Designing a minibinder against dihydrofolate reductase

The target is dihydrofolate reductase from Pseudomonadota, the enzyme that reduces dihydrofolate to tetrahydrofolate.

Target sequence: MSVKPSEVPCLSLIAAVARNRAIGKGNQLPWRLPEDMRFFRETTMGAAVIMGRRTWESLPPRFRPLPGRRNIVVTHQEAYRAEGAEVAHGLEAALVLAGQASAFVIGGAELYALALPHARRLVLTEVDLAPEADAFFPEISPAQWRETARRAGVSENGTGFAFVTYERVQA

Starting binder, 68 residues: MWYFSKKLKRFKDQELKEEAYDLADEMFAKNPNFTLDEFRKAAREKFGDKFSDEVIEAIYMAYISLTP

Predicted structure:
């Protein structure tokens, strides 16, 4: 599908990613990092958020849809209904729905992989851990992505991390 | 944010969860940067052992990432 530049968002992926690219195990985060949870809220507030069905269904009912953010759920299920969200039957359809708005893909692993070729920015929390996992962020090629910002921290629980921004290298 | 705690999802008492979120609202109104330790202490005082430590933590994490 060919989509004109003015018809798609400035797409970012936002994720917390361990050294081994882990992002989850058993449908849970493999760490507890309050600083990242607050960062997620601050970063995505006011934007469109694009998520897979499993991520949507994982949201507590109180926060489904995510308040203050335009929720877009990607699923191949034709009849799927997500009350309070828009449903798209593919990533490209979700991008068209988001339009010119700032948009973040917020998970899961399959959607990150599908979205990576379309993204202009990665907003990552690099977590200084390498836990067991069954879900992973896609590999990031240094030929395609340049680090443009980094803010290191240590969690109150002693876990090291950094908020890191990557921008796509124009090729 | 791909996942939230499985234990939070499996916790069936929806009204009790809403009460815990209401507590978080009260604490947020006083200090938007309230900590997990502060929430844990308040939740234990109000709810006793009705929530496991893991569920209390999951409620806090969901609240601070998802509240408007």
């Amino acid at each position: 599908m060919s989509v004109k530049p003015s018809e798609v968002p400035c797409l970012s992926l936002i994720a917390a990613v361990a050294r081994n690219r882990a992002i989850g195990k058993g449908n849970q985060l493999p760490w507890r990092l309050p600083e990242d949870m607050r960062f997620f809220r601050e970063t995505t507030m006011g934007a469109a958020v694009i998520m897979g069905r499993r991520t949507w269904e994982s949201l507590p009912p109180r926060f489904r849809p995510l308040p203050g953010r335009r929720n877009i759920v990607v699923t191949h299920q034709e009849a799927y209904r997500a009350e309070g969200a828009e449903v798209a039957h593919g990533l490209e359809a979700a991008l068209v729905l988001a339009g010119q708005a700032s948009a973040f893909v917020i998970g899961g692993a399959e959607l990150y992989a599908l979205a990576l070729p379309h993204a202009r920015r990665l907003v990552l929390t690099e977590v200084d851990l390498a836990p067991e996992a069954d879900a992973f962020f896609p590999e990031i090629s240094p030929a395609q992505w340049r680090e443009t910002a980094r803010r290191a921290g240590v969690s109150e629980n002693g876990t090291g991390f950094a908020f890191v921004t990557y921008e796509r290298v124009q090729a | 944010m791909w996942y939230f705690s499985k234990k939070l999802k499996r916790f069936k008492d929806q009204e009790l969860k809403e009460e815990a979120y209401d507590l978080a609202d009260e604490m947020f109104a006083k200090n938007p940067n309230f900590t997990l330790d502060e929430f844990r202490k308040a939740a234990r005082e109000k709810f006793g052992d009705k929530f496991s430590d893991e569920v209390i933590e999951a409620i806090y994490m969901a609240y601070i990432s998802l509240t408007p």

The target's site spans helices and loops, combining nonpolar residues (Pro34, Met37, Phe40, Leu59, Pro60, Phe63) with Arg32, Arg38, Arg41 and Arg62. All structures and binding changes here are computed predictions, not observations. Every swap is in the binder, and each variant is made from and compared with the best design so far.

1. Does phenylalanine in place of Tyr3, with isoleucine in place of Met61, improve predicted affinity? Prediction: No, it drops. Residue 3 leaves target Asn27 and Gln28 for Phe40, Thr55, Leu59 and Ile106, while binder Phe4 loses target Leu59 and residue 61 loses target Arg32. These losses may outweigh the new nonpolar packing. The starting design stays.

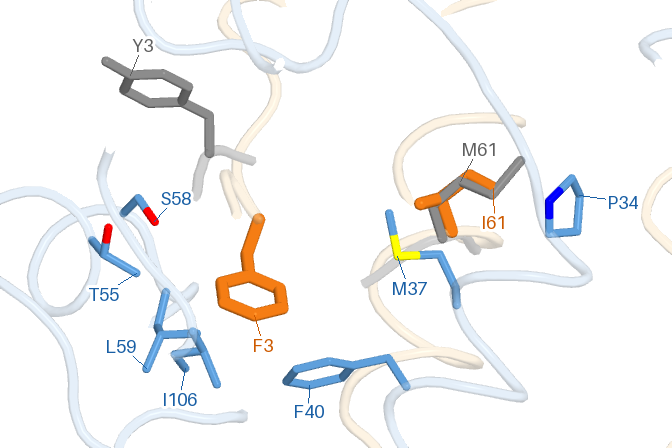
Phenylalanine in place of Tyr3 and isoleucine in place of Met61, old side chains gray and new ones orange, with target residues including Met37, Phe40 and Leu59 in blue. Each close-up shows one of several predicted models, with close polar atoms joined by dashes; only those that persist from model to model count as bonds in the text.

2. Can I put isoleucine in place of Phe28, arginine in place of Tyr60, asparagine in place of Tyr63 and tyrosine in place of Ser65 without losing predicted binding? Prediction: No, binding likely drops sharply. Originally, Tyr60 hydrogen-bonds to target Arg38 and Tyr63 rests against target Phe63. Charge repulsion and lost aromatic packing are plausible causes, but the variant cannot be placed reliably.

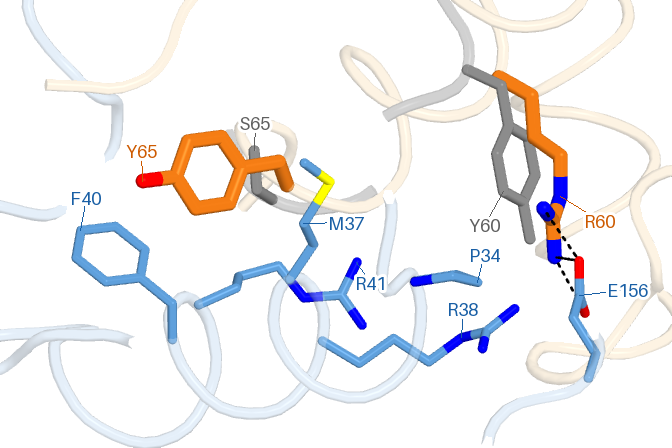
Tyrosine in place of Ser65 and arginine in place of Tyr60, with target Met37, Arg38 and Phe40.

3. Are asparagine in place of Trp2, glutamine in place of Ser5, histidine in place of Lys6 and aspartate in place of Glu18 expected to enhance or reduce affinity? Prediction: To reduce it greatly. No trustworthy structure emerges. The swaps may disrupt Trp2's packing against target Arg54 and Gly108, Lys6's hydrogen bond to target Gly26, or Glu18's salt bridge with target Arg62.

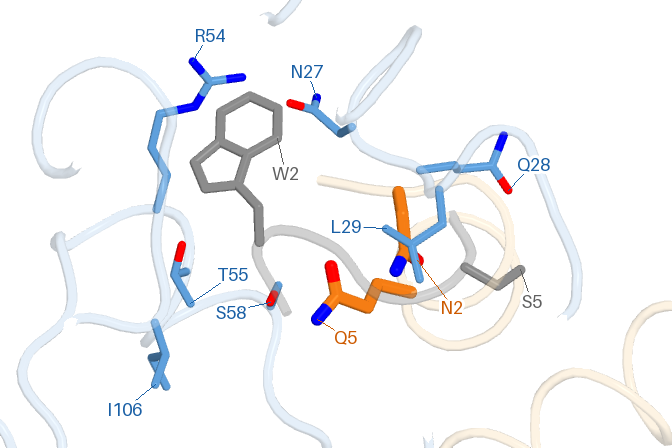
Asparagine in place of Trp2 and glutamine in place of Ser5, overlaid on the earlier pose, with target Gln28 and Arg54.

4. Which is predicted to bind more strongly, the best design so far or a variant with phenylalanine in place of Trp2 and alanine in place of Thr67? Prediction: The variant appears stronger. Residue 2 leaves target Arg54 and Gly108 for Phe40, Leu59 and Ile106, a patch that probably suits a wholly nonpolar ring. Residue 67 trades a backbone hydrogen bond to target Arg41 for contact with target Phe63. Either swap could be responsible, and both carry forward.

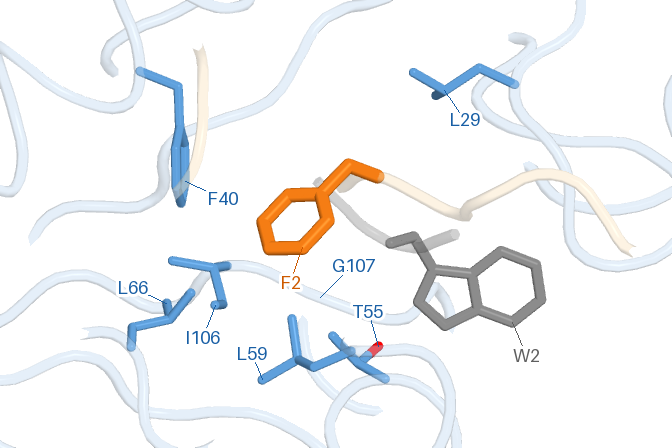
Phenylalanine in place of Trp2, with target Phe40, Leu59 and Ile106.

5. Would modelled binding be better or worse with tyrosine in place of Phe2, leucine in place of Glu18, methionine in place of Phe28 and lysine in place of Met61? Prediction: Much worse, apparently. The new geometry is uncertain, but Tyr2 could bring a hydroxyl into the nonpolar patch, and Leu18 cannot form a salt bridge with target Arg62.

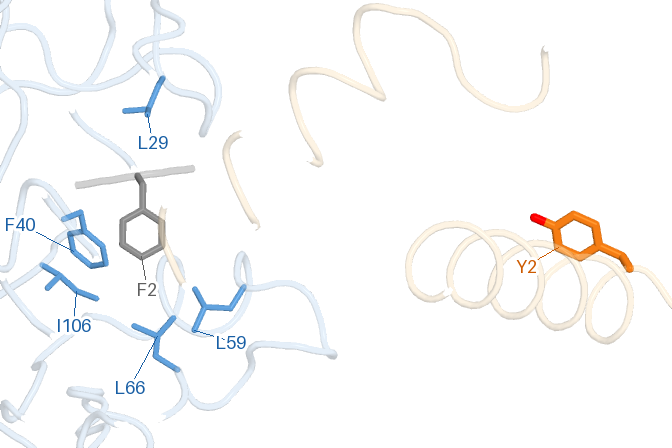
Tyrosine in place of Phe2, overlaid on the earlier pose, with target Phe40 and Leu59.

6. Does predicted affinity improve with asparagine in place of Met1, leucine in place of Asn33, lysine in place of Phe34 and tryptophan in place of Glu57? Prediction: No, it falls steeply. Trp57 still touches target Arg32 but offers no salt bridge, and binder residues 32 and 34 lose their backbone hydrogen bonds to target Arg38. Asn1's new contacts with target Ile23 and Tyr112 seemingly cannot compensate.

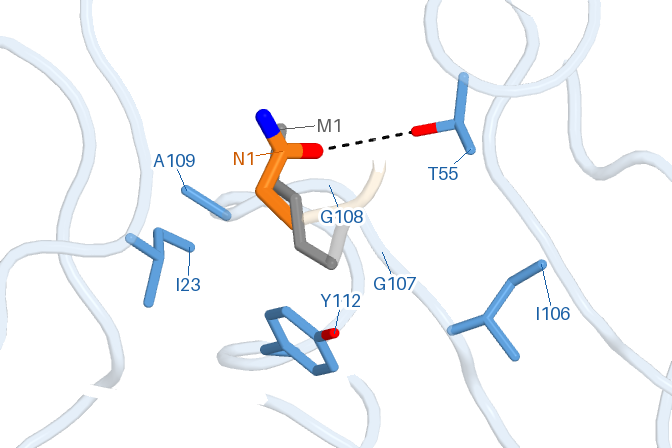
Asparagine in place of Met1, with target Ile23 and Tyr112.

7. Can I use asparagine in place of Phe2, arginine in place of Tyr21, tyrosine in place of Phe28 and threonine in place of Ile64 and expect to keep binding? Prediction: No, a large loss is likely. Without a dependable structure, the reasons are tentative: residues 2 and 64 lose nonpolar bulk, and Arg21 puts positive charge where a ring lay against target Arg62 and Phe63.

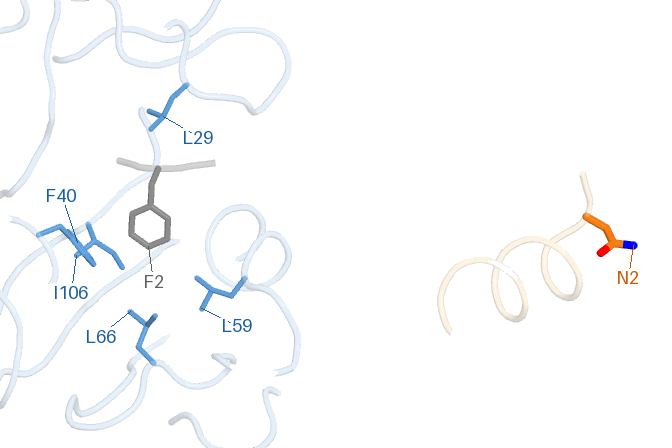
Asparagine in place of Phe2, overlaid on the earlier pose, with target Phe40 and Ile106.

8. Are alanine in place of Phe2, leucine in place of Asp25, aspartate in place of Ile64 and valine in place of Ala67 expected to enhance or reduce affinity? Prediction: To reduce it greatly. The binder sits differently. Ala2 makes no lasting contact, and Leu25 forfeits a salt bridge with target Arg62. Asp64 pairs with target Arg38 and Arg41, but leaves target Pro34 and Met37 and approaches the target's like-charged Glu42. New salt bridges apparently do not repay these costs.

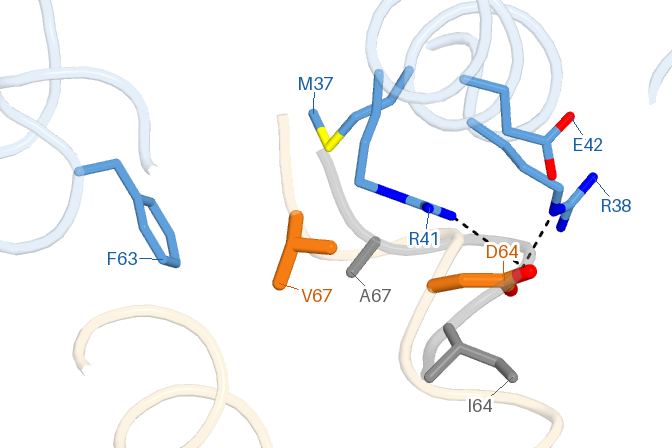
Aspartate in place of Ile64 and valine in place of Ala67, the earlier binder overlaid on the variant's pose, with target Arg38, Arg41 and Glu42.

9. How does predicted binding compare after asparagine in place of Tyr3, asparagine in place of Lys9, glutamine in place of Ile64 and arginine in place of Ser65? Prediction: The best design so far binds much more strongly. Arg65 gains a salt bridge with target Asp36, but Gln64 gives up target Pro34 and Met37, and binder Phe4 loses target Leu59 and Pro60. Lost nonpolar packing may again outweigh polar gains.

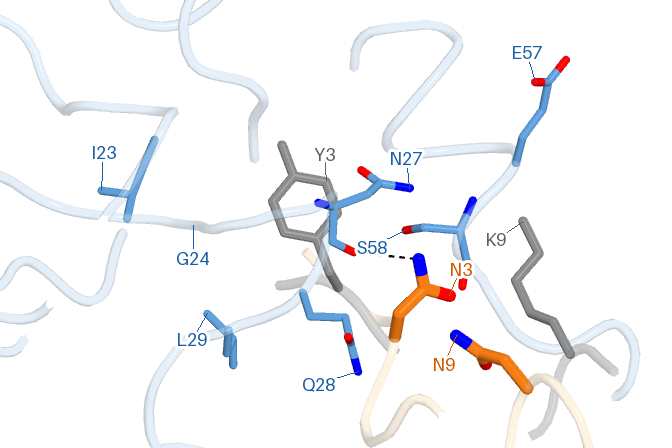
Asparagine in place of both Tyr3 and Lys9, with target Asn27, Gln28 and Ser58.

10. Would modelled binding be better or worse with histidine in place of Ser5 and tryptophan in place of Met61? Prediction: Much worse. Residue 5 still only grazes target Gln28, while Trp61 extends its packing from target Pro34 to Arg32 and Met37. Binder Tyr3 also moves to those two residues, and binder Phe4 loses target Leu59. These contacts do not readily explain so large a drop.

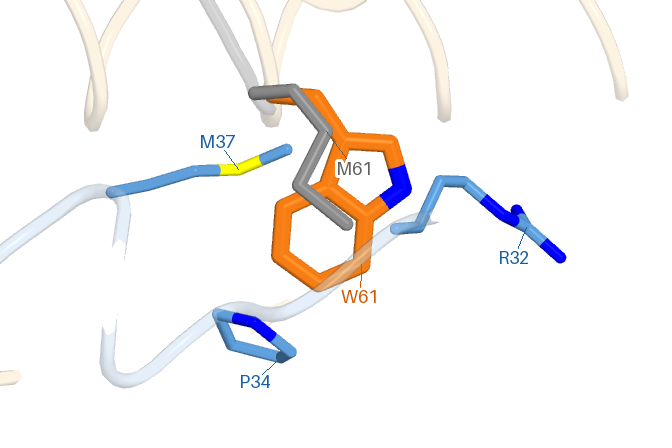
Tryptophan in place of Met61, with target Arg32, Pro34 and Met37.

11. Does predicted affinity improve with arginine in place of Asp22, serine in place of Asn33, asparagine in place of Thr35 and glutamine in place of Tyr60? Prediction: No, it drops sharply. Asp22 pairs with target Arg62, so reversing its charge may cause repulsion, and Tyr60's hydrogen bond to target Arg38 may also go. The variant's placement is too uncertain to confirm either.

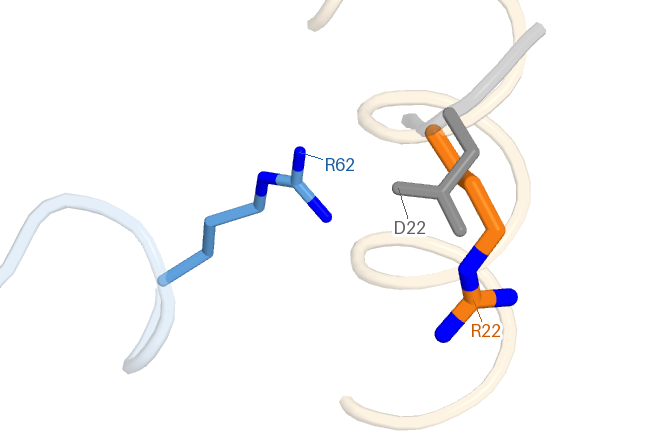
Arginine in place of Asp22, overlaid on the earlier pose, with target Arg62.

12. Can I order phenylalanine in place of Tyr3 with isoleucine in place of Glu18 without losing predicted binding? Prediction: No, binding likely drops. Residue 18 loses its salt bridge and backbone hydrogen bond to target Arg62. As in variant 1, Phe3 moves onto target Phe40, Leu59 and Ile106. Binder Phe2 loses target Ile106, suggesting that the neighbouring rings compete for one patch.

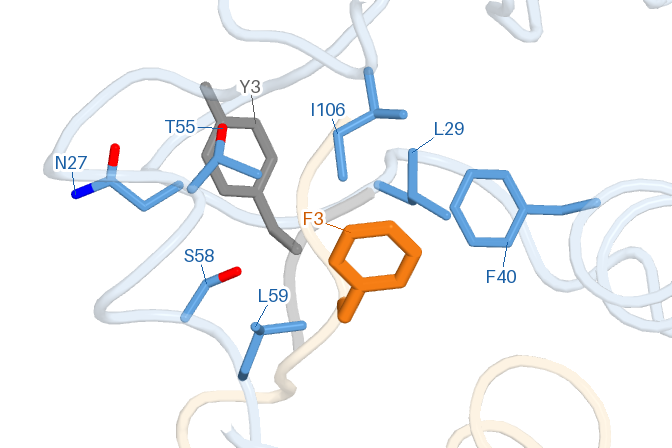
Phenylalanine in place of Tyr3, with target Phe40, Leu59 and Ile106.

13. Are phenylalanine in place of Tyr21, tyrosine in place of Met61, threonine in place of Ser65 and alanine in place of Pro68 expected to enhance or reduce affinity? Prediction: To enhance it. Tyr61 covers target Arg32, Pro34 and Met37, as tryptophan does in variant 10, but also hydrogen-bonds to that arginine. Thr65, with its extra methyl group, adds contact with target Phe40, while residues 21 and 68 keep their partners. The added contacts may explain the gain, though no swap is tested alone. All four carry forward.

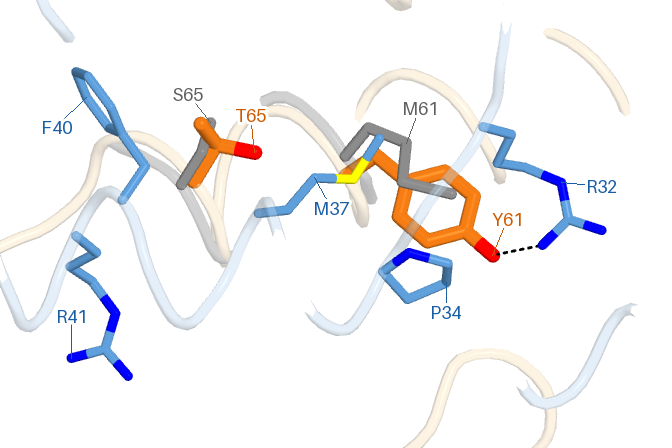
Tyrosine in place of Met61 and threonine in place of Ser65, with target Arg32, Met37 and Phe40.

14. Which is predicted to bind more strongly, the best design so far or a variant with lysine in place of Arg10, tyrosine in place of Phe34, leucine in place of Ile64 and proline in place of Ala68? Prediction: Neither; they look equivalent. Residues 10 and 34 make no lasting contact either way, and residue 68 stays against target Pro67. Leu64, similar in size and greasiness, keeps target Met37 and Arg38, gains Pro34 and loses a backbone hydrogen bond to Arg41, plausibly an even trade. The swaps are not kept.

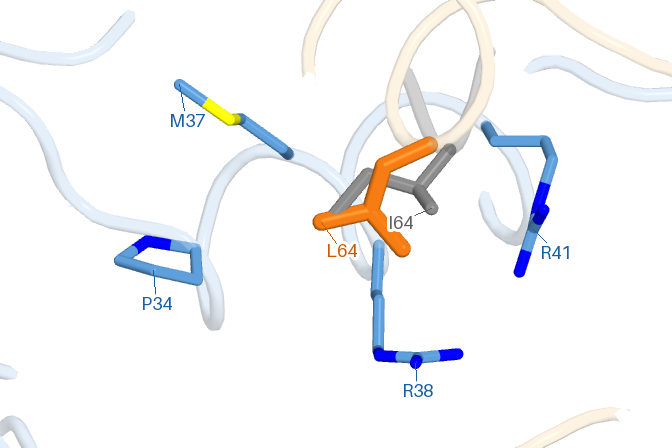
Leucine in place of Ile64, with target Pro34, Met37 and Arg38.

15. Would modelled binding be better or worse with phenylalanine in place of Met1 and tryptophan in place of Phe21? Prediction: Worse, apparently. Trp21 retains target Arg62 and Phe63, but Phe1 exchanges target Gln28 and Arg54 for Ala135. Binder Ser5 and Lys6 lose hydrogen bonds to the target backbone at Ser58 and Gly26, so a disturbed amino terminus may be the cause.

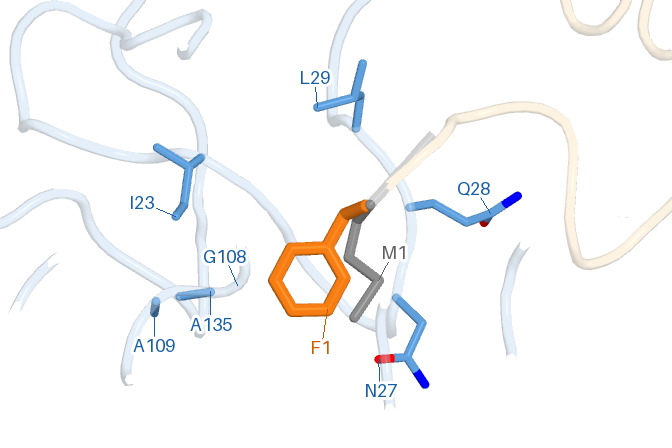
Phenylalanine in place of Met1, with target Asn27, Gln28 and Ala135.

16. Does predicted affinity improve with glycine in place of Phe4, isoleucine in place of Leu8, glycine in place of Asp22 and asparagine in place of Asp25? Prediction: No, it falls steeply. Residues 4 and 8 lose their packing against target Pro60, and two salt bridges with target Arg62 disappear. The flexible glycines may also loosen the binder's first two helices.

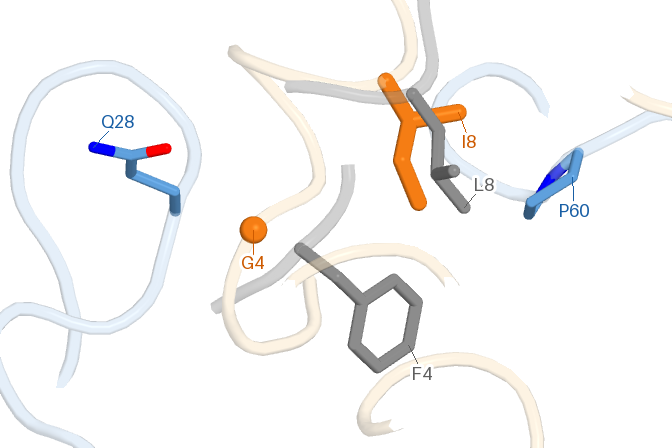
Isoleucine in place of Leu8 and glycine in place of Phe4, with target Gln28 and Pro60.

The best design overall is variant 13, which carries Phe2, Phe21, Tyr61, Thr65, Ala67 and Ala68. Its interface is modelled with confidence, and it is predicted to bind far better than the starting design.

Final sequence: MFYFSKKLKRFKDQELKEEAFDLADEMFAKNPNFTLDEFRKAAREKFGDKFSDEVIEAIYYAYITLAA

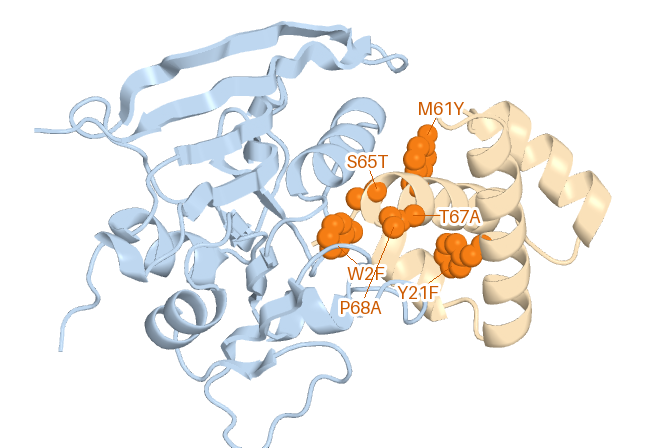
The whole final complex, target pale blue and binder pale orange, with side chains that differ from the start as orange spheres.

The predictions favor a binder that covers the target's nonpolar patches and gives its arginines partners. Near the amino terminus, that means phenylalanine at position 2 against target Phe40 and Leu59, and nonpolar side chains at 4 and 8 against target Pro60. In the second helix, they favor acids at 18, 22 and 25 around target Arg62, with a ring at 21 against target Arg62 and Phe63.

In the fourth helix, they favor glutamate at 57 and tyrosine at 61 for target Arg32, and tyrosine at 60 for target Arg38. Isoleucine or leucine at 64 and threonine at 65 cover target Met37. Binder Leu66, never swapped, lies against target Leu59, Pro60 and Phe63.

Because swaps always come in groups, the cautions are inferences. The predictions disfavor removing the acids, adding positive charge beside the target's arginines, small or polar residues at binder positions 2 and 64, and phenylalanine at 3, where it may compete with its neighbours.